# Designing a minibinder for an Idiomarina RES domain-containing protein

The target is a RES domain-containing protein from unclassified Idiomarina.

Target sequence: MGYIRKMWVYRLSKTKYLDTSFSGEGARIAGGRWNNKGNACVYSSLSEAQAILEVLVHLQNDAPLDAYSFTRIKLEEDDVAVLPEAHWPASWNVETGSLDARRLGDGWLKSNDSLALLVPSVFTRHEKNCLINPNHPDLKSRLESVETWPYSFDDRLV

Starting binder: GKSFEEEVEEFLSKKDEEQAETLLEALKELLKDEFSEEDLEKAKKKFSSSKEIILYLVKTYPNFAEIFRGLIMIKKEGKGAFGDAYLYNN

Backbone model:
């Protein structure tokens, strides 16, 4: 029954990359706030609005507004750990990211400890982003919950 | 309570030798400019298991210790904070 608490997490990505939405390939190539280049990591948000905000700040002026899709996946309580505020790495929130944040994320990814990790967002005070480890063995069963739908940015947002 | 060394040992006790070896190799790559290669080669001759080598590196190099401090705190404290995140989004 529903004895295990569950929550949805959301990604907004280019439609052409939906087949690999949970591979972490984009972050593996480019690096991110919580991972160095070479380490696959999936970035997601706890709400659609947060996911839109996270993509919107990086939209290029000529980006097709209708080339995006949402994906959501349902996580279980035991899938999710939270990075306690007392242990947020120094300068995690600077624009270029911090070495300590990327090292902590890489360590978490390589340990295969939890499927997901809630981390702070530079754009919101209280709402977290959610990292998903694409190499975690529990991901495969959670993929059965995945839902996708197309998204177009409203012209007023850009 | 438990010392930091004891907490690291407990974290590692949940890994088999293959998992520990994979973790050791990942940590070596992650911090490759942060430790002495000669020191690592000496440790490999002295210790027979990846867990022992990891413990040595954690005790010897602050950057290894800092990564494990984060991993241990995530494991110890993360579940309670899920409830807060769940309530916030529901």
């Amino acid at each position: 029954m529903g004895y295990i608490r569950k929550m949805w997490v959301y990604r907004l990505s280019k439609t052409k990359y939906l087949d690999t939405s949970f591979s972490g390939e984009g972050a593996r190539i480019a690096g991110g706030r919580w991972n160095n280049k070479g380490n696959a990591c999936v970035y997601s948000s706890l709400s659609e609005a947060q996911a839109i905000l996270e993509v919107l700040v990086h939209l290029q002026n000529d980006a097709p507004l209708d080339a995006y899709s949402f994906t959501r996946i349902k996580l279980e309580e035991d899938d999710v750990a939270v990075l306690p505020e007392a242990h947020w790495p120094a300068s995690w929130n600077v624009e270029t990211g911090s070495l300590d944040a990327r090292r902590l994320g890489d360590g978490w990814l390589k340990s295969n400890d939890s499927l997901a990790l809630l981390v702070p967002s530079v754009f919101t005070r209280h709402e977290k982003n959610c990292l998903i480890n694409p190499n975690h063995p529990d991901l495969k069963s959670r993929l059965e919950s995945v839902e996708t739908w197309p998204y177009s940015f409203d012209d007023r947002l850009v | 309570g438990k010392s930091f060394e004891e907490e690291v040992e407990e974290f590692l006790s949940k890994k088999d030798e293959e998992q520990a070896e994979t973790l050791l190799e990942a940590l070596k790559e992650l911090l490759k400019d942060e430790f002495s290669e000669e020191d690592l080669e000496k440790a490999k001759k002295k210790f027979s298991s990846s867990k022992e080598i990891i413990l040595y590196l954690v005790k010897t190099y602050p950057n290894f210790a800092e990564i494990f401090r984060g991993l241990i705190m995530i494991k110890k404290e993360g579940k309670g904070a899920f409830g807060d995140a769940y309530l916030y989004n529901n």

All structures and binding effects here are model predictions, not experimental measurements.

## Step 1: D84K

Q: What does reversing a charge in binder helix 5 with D84K do?

A: It is predicted to weaken binding. Neither the Asp84 nor the Lys84 design has a reliable pose, so contacts cannot explain why. The starting design remains the parent, the best so far.

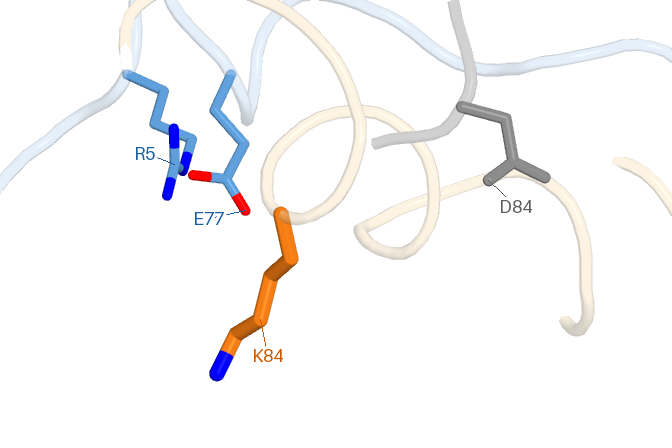
D84K near target Arg5 and Glu77, with the old binder overlaid on the new pose: old side chain gray, new orange, target residues blue. These views use one predicted model apiece and draw its polar contacts as dashes; a bond that most other predictions lack is treated as absent in the text.

## Step 2: F82I

Q: How does F82I, in the same helix, fare?

A: This variant is predicted to bind more weakly and is dropped. A branched aliphatic side chain replaces an aromatic ring, but both poses are too uncertain to interpret.

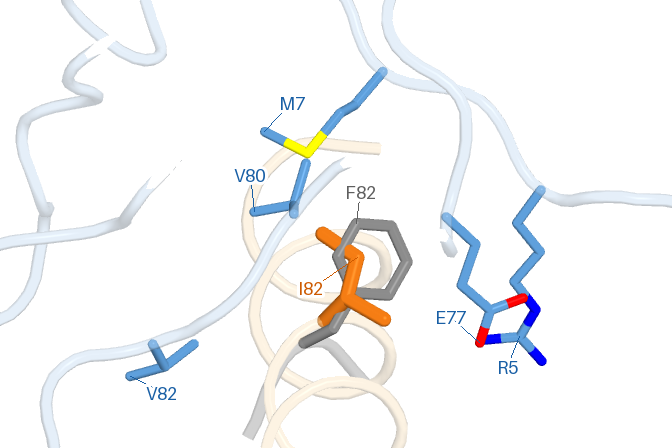
F82I with target Arg5, Met7, Glu77, Val80 and Val82.

## Step 3: F11Y

Q: What happens when F11Y adds a hydroxyl in binder helix 1?

A: It is predicted to strengthen binding greatly, and this design becomes the parent. A credible pose emerges, with Tyr11 resting against target Asp113 and hydrogen-bonding to it. Unlike phenylalanine, tyrosine can donate a hydrogen bond to a carboxylate, which probably helps anchor the binder.

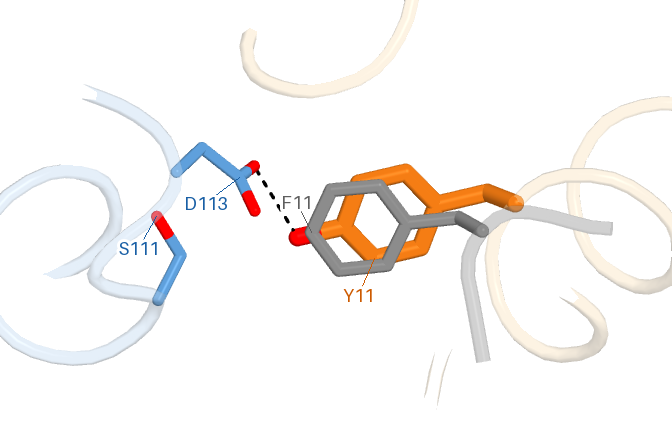
F11Y with target Ser111 and Asp113.

## Step 4: L23G and L31Q

Q: What follows from L23G and L31Q in binder helix 2?

A: The pair is predicted to weaken binding sharply and is discarded. In the parent, Leu23 grazes target Lys110 and Ser111, while Leu31 lies against target Arg103. The variant has no dependable pose. Lost hydrophobic packing or a helix loosened by glycine could be responsible.

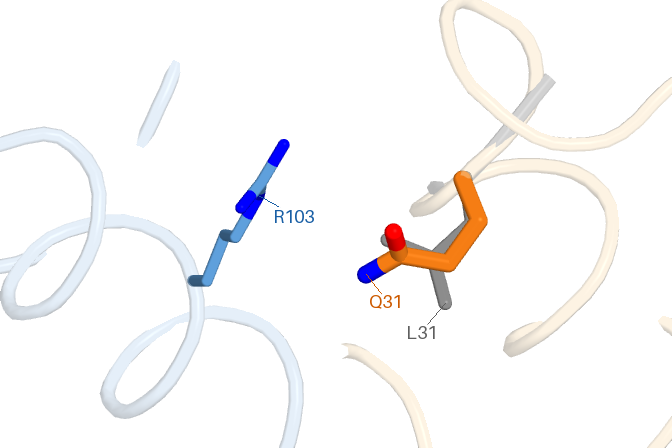
L31Q with target Arg103.

## Step 5: L71Y and A81L

Q: How do the larger side chains of L71Y and A81L fare in helix 5?

A: The design is predicted to bind far more weakly, so the parent stays. Binder Leu71 normally fits against target Trp108 and Ser111, and binder Ala81 against target Val82. The pose now becomes uncertain, perhaps through crowding at either site.

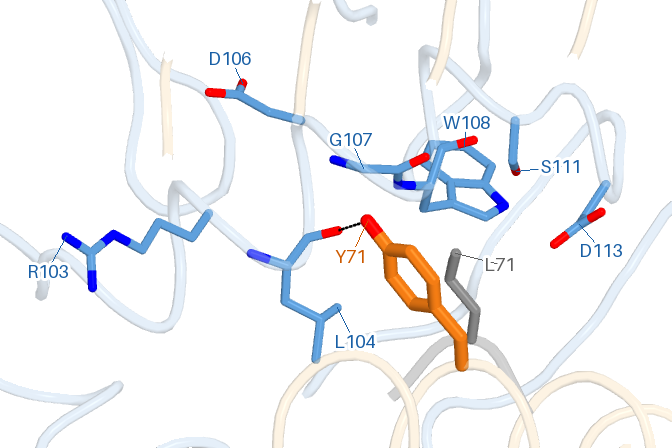
L71Y with nearby target residues, including Gly107, Trp108 and Ser111.

## Step 6: M73A and N90Q

Q: What comes of M73A in helix 5 with N90Q at the binder's C-terminus?

A: Together they are predicted to strengthen binding, and both carry forward. Ala73 keeps methionine's contacts with target Pro84 and His87, suggesting a methyl group suffices. Gln90 brushes target Lys6, whereas Asn90 has no lasting partner. Neighboring binder Asn89 gains packing and a hydrogen bond to the backbone of target Trp8. Neither substitution can be credited alone.

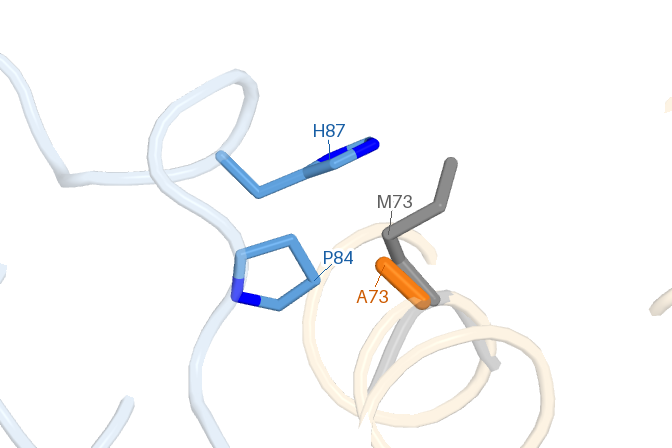
M73A with target Pro84 and His87.

## Step 7: Y11F

Q: What does the reversion Y11F do in this parent?

A: It is predicted to weaken binding, so Tyr11 stays. Phe11 still sits against target Asp113 but cannot hydrogen-bond to it, which suggests the hydroxyl itself matters.

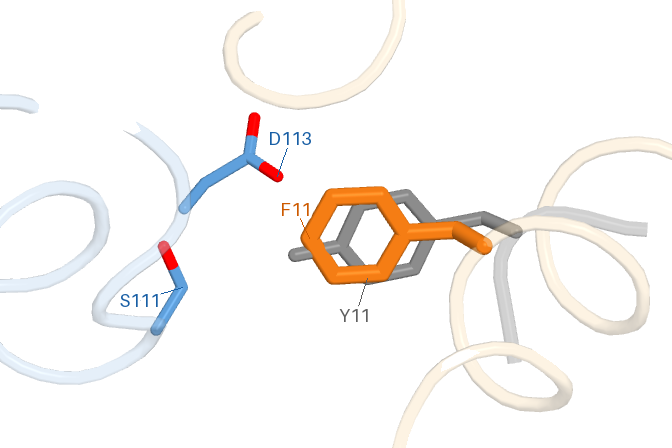
Y11F with target Ser111 and Asp113.

## Step 8: L23V and L71S

Q: What if L23V and L71S shorten two binder leucines?

A: The variant is predicted to bind much more weakly and is set aside. The parent's Leu23 meets target Lys110, and its Leu71 covers target Trp108 and Ser111. No trustworthy pose remains. Small, polar serine may cover tryptophan poorly, though Val23 could also contribute.

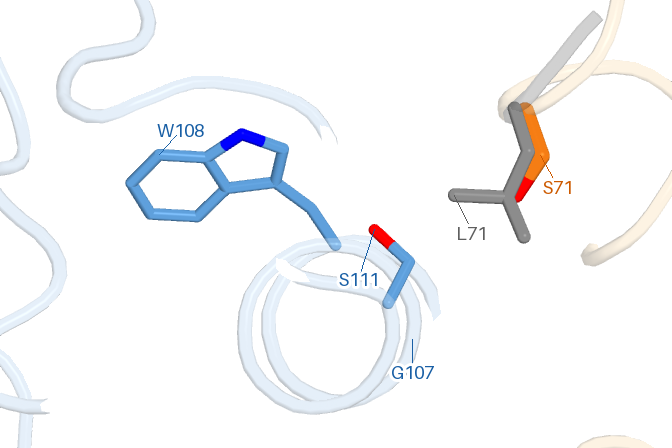
L71S with target Gly107, Trp108 and Ser111.

## Step 9: L30I and N63E

Q: How does the binder respond to L30I in helix 2 and N63E in helix 5?

A: It is predicted to bind more tightly and becomes the parent. Ile30 lies against target Arg103 and Asp106, as leucine does, and Glu63, like asparagine, only skims Arg103. Some packing elsewhere is lost, so the contacts do not explain the gain.

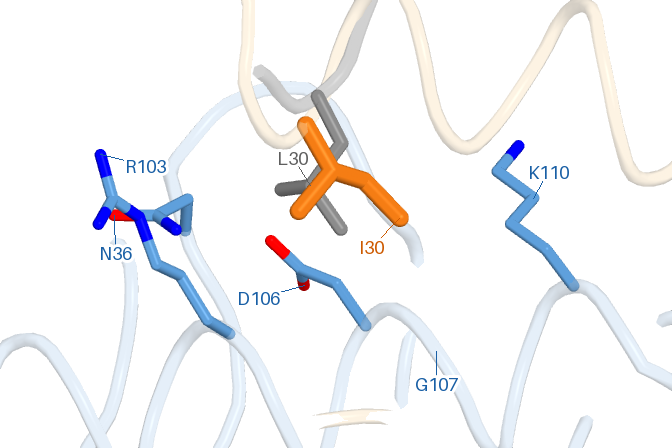
L30I with nearby target residues, including Arg103, Asp106 and Lys110.

## Step 10: Y11K

Q: What is the effect of a positive charge introduced by Y11K?

A: It is predicted to weaken binding severely, and the parent is kept. Although lysine could pair with aspartate, Lys11 finds no stable partner. Tyrosine's contacts with target Asp113 vanish, as do the salt bridges to Asp113 from binder Lys15 and Lys75. Tyrosine may help organize this cluster.

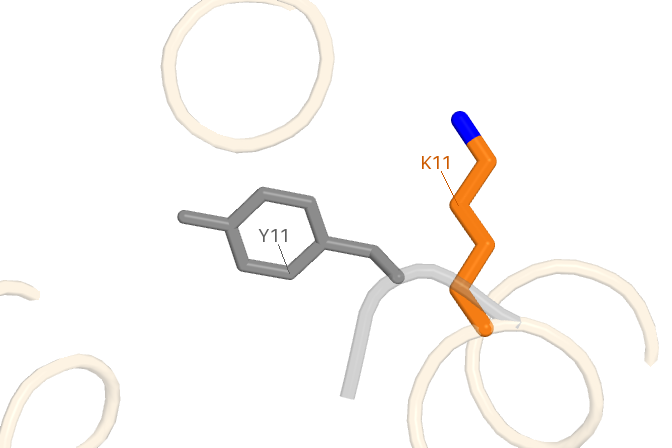
Y11K, with the old binder overlaid on the new pose and no target residue near enough to draw.

## Step 11: Y11F and A73G

Q: What happens when Y11F is combined with A73G?

A: Much weaker binding is predicted, and neither is kept. Phe11 loses the hydrogen bond and only grazes target Ser111 and Asp113. Gly73 turns alanine's packing against target Pro84 and His87 into glancing contact. The drop exceeds step 7's, so glycine may add a cost, although the parents differ.

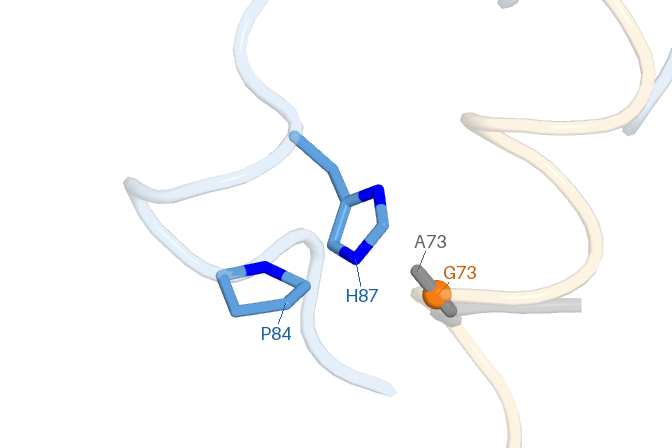
A73G with target Pro84 and His87.

## Step 12: E63I

Q: What does removing a binder charge with E63I do?

A: Predicted binding is essentially unchanged, and the parent retains Glu63. Both side chains make only marginal contact with target Arg103, so charge here seems unimportant.

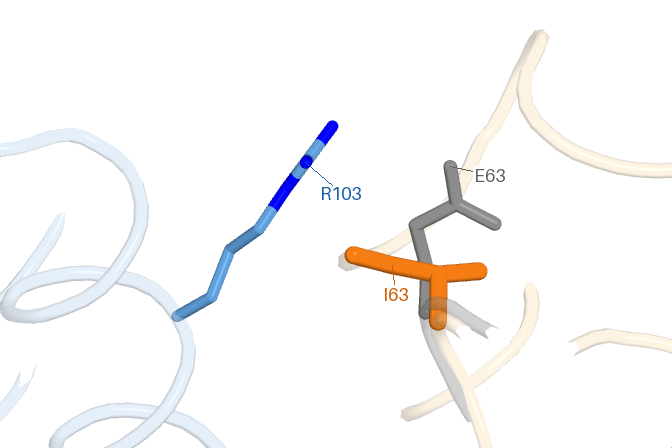
E63I with target Arg103.

## Step 13: L31F and L71S

Q: How do L31F and L71S fare together?

A: They are predicted to weaken binding greatly and are dropped. Binder Phe31 keeps leucine's contact with target Arg103. Ser71 trades packing on target Trp108 for hydrogen bonds to Ser111 and Asp113, while binder Lys75 loses its salt bridge to Asp113. The new bonds apparently do not compensate, though neither substitution is tested alone.

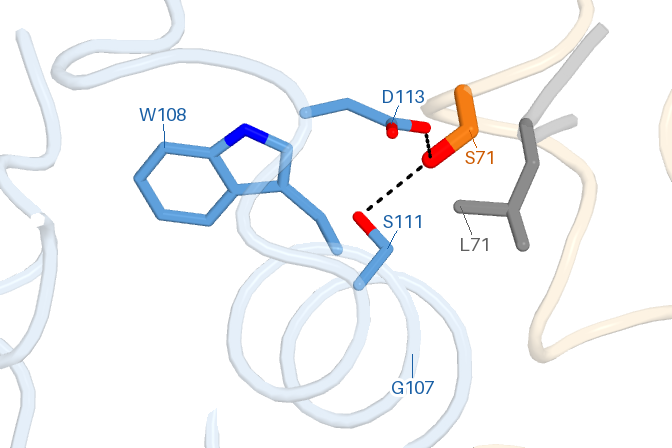
L71S with target Gly107, Trp108, Ser111 and Asp113.

## Step 14: A26P

Q: What does A26P do within binder helix 2?

A: The variant is predicted to bind more weakly, so Ala26 stays. Pro26 keeps alanine's contact with target Lys110 and adds Asp106. However, binder Leu31 and Glu34 lose their hold on target Arg103, including Glu34's salt bridge. Proline, lacking a backbone NH, may distort the helix.

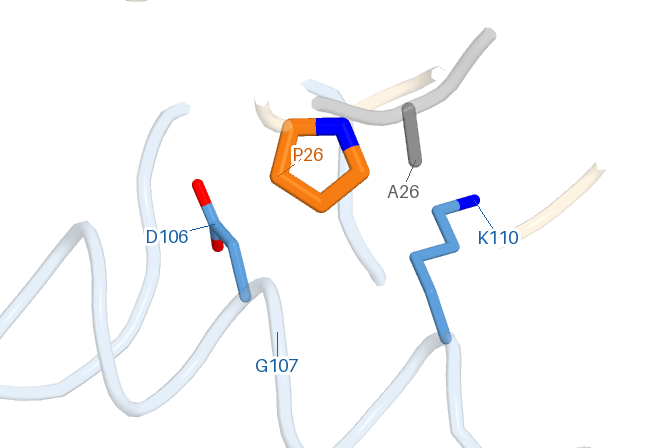
A26P with target Asp106, Gly107 and Lys110, the old binder overlaid on the new pose.

## Step 15: E77K and A85G

Q: What results from E77K and A85G in binder helix 5?

A: They are predicted to weaken binding, leaving the parent in place. Binder Glu77's packing on target Pro84 gives way to a backbone-to-backbone hydrogen bond between Lys77 and target Val80. Gly85 loses alanine's light contacts with target Met7, Leu46 and Leu118. The pose shifts and binder Tyr11 leaves target Asp113, a plausible reason for the decline.

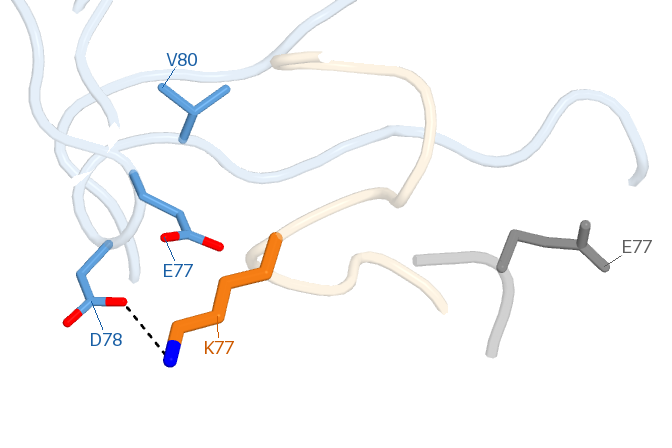
E77K with target Glu77, Asp78 and Val80, the old binder overlaid on the new pose.

## What the predictions favor

The best design comes from step 9 and carries F11Y, L30I, N63E, M73A and N90Q. It has a confidently modelled interface and is predicted to bind far more tightly than the start.

Final binder: GKSFEEEVEEYLSKKDEEQAETLLEALKEILKDEFSEEDLEKAKKKFSSSKEIILYLVKTYPEFAEIFRGLIAIKKEGKGAFGDAYLYNQ

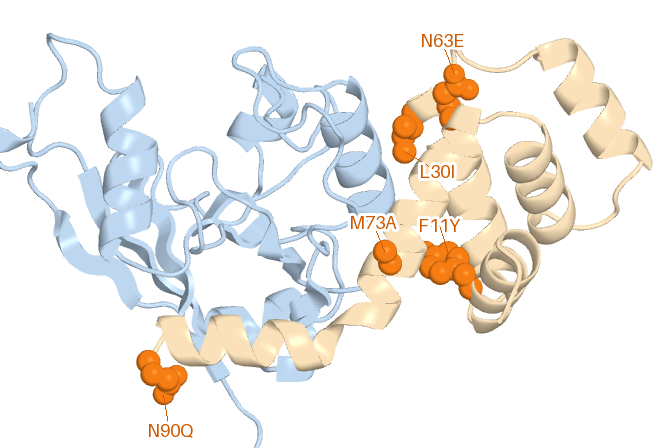
The final complex, with the target pale blue, the binder pale orange and side chains that differ from the start as orange spheres.

The clearest preference is for binder Tyr11, whose hydroxyl can bond to target Asp113, alongside salt bridges from binder Lys15 and Lys75. At target Arg103, the model pairs nonpolar binder Ile30, Leu31 and Ile67 with acidic Glu34. Binder position 63 accepts glutamate or isoleucine.

Binder helix 5 supplies broad packing: Leu71 on target Trp108, small Ala73 and the stem of Glu77 on Pro84, Ile74 on Leu83 and Leu117, and Ala81 on Val82. The binder's aromatic Phe82 and Tyr86 meet the target's N-terminal residues, and its Asn89 amide bonds to the target backbone. Many of these positions are never varied alone.

The predictions disfavor phenylalanine or lysine at binder position 11, proline at 26, isoleucine at 82 and lysine at 84. With less certainty, because the substitutions come in pairs, they also argue against replacing Leu71 or putting glycine in the contacting helices.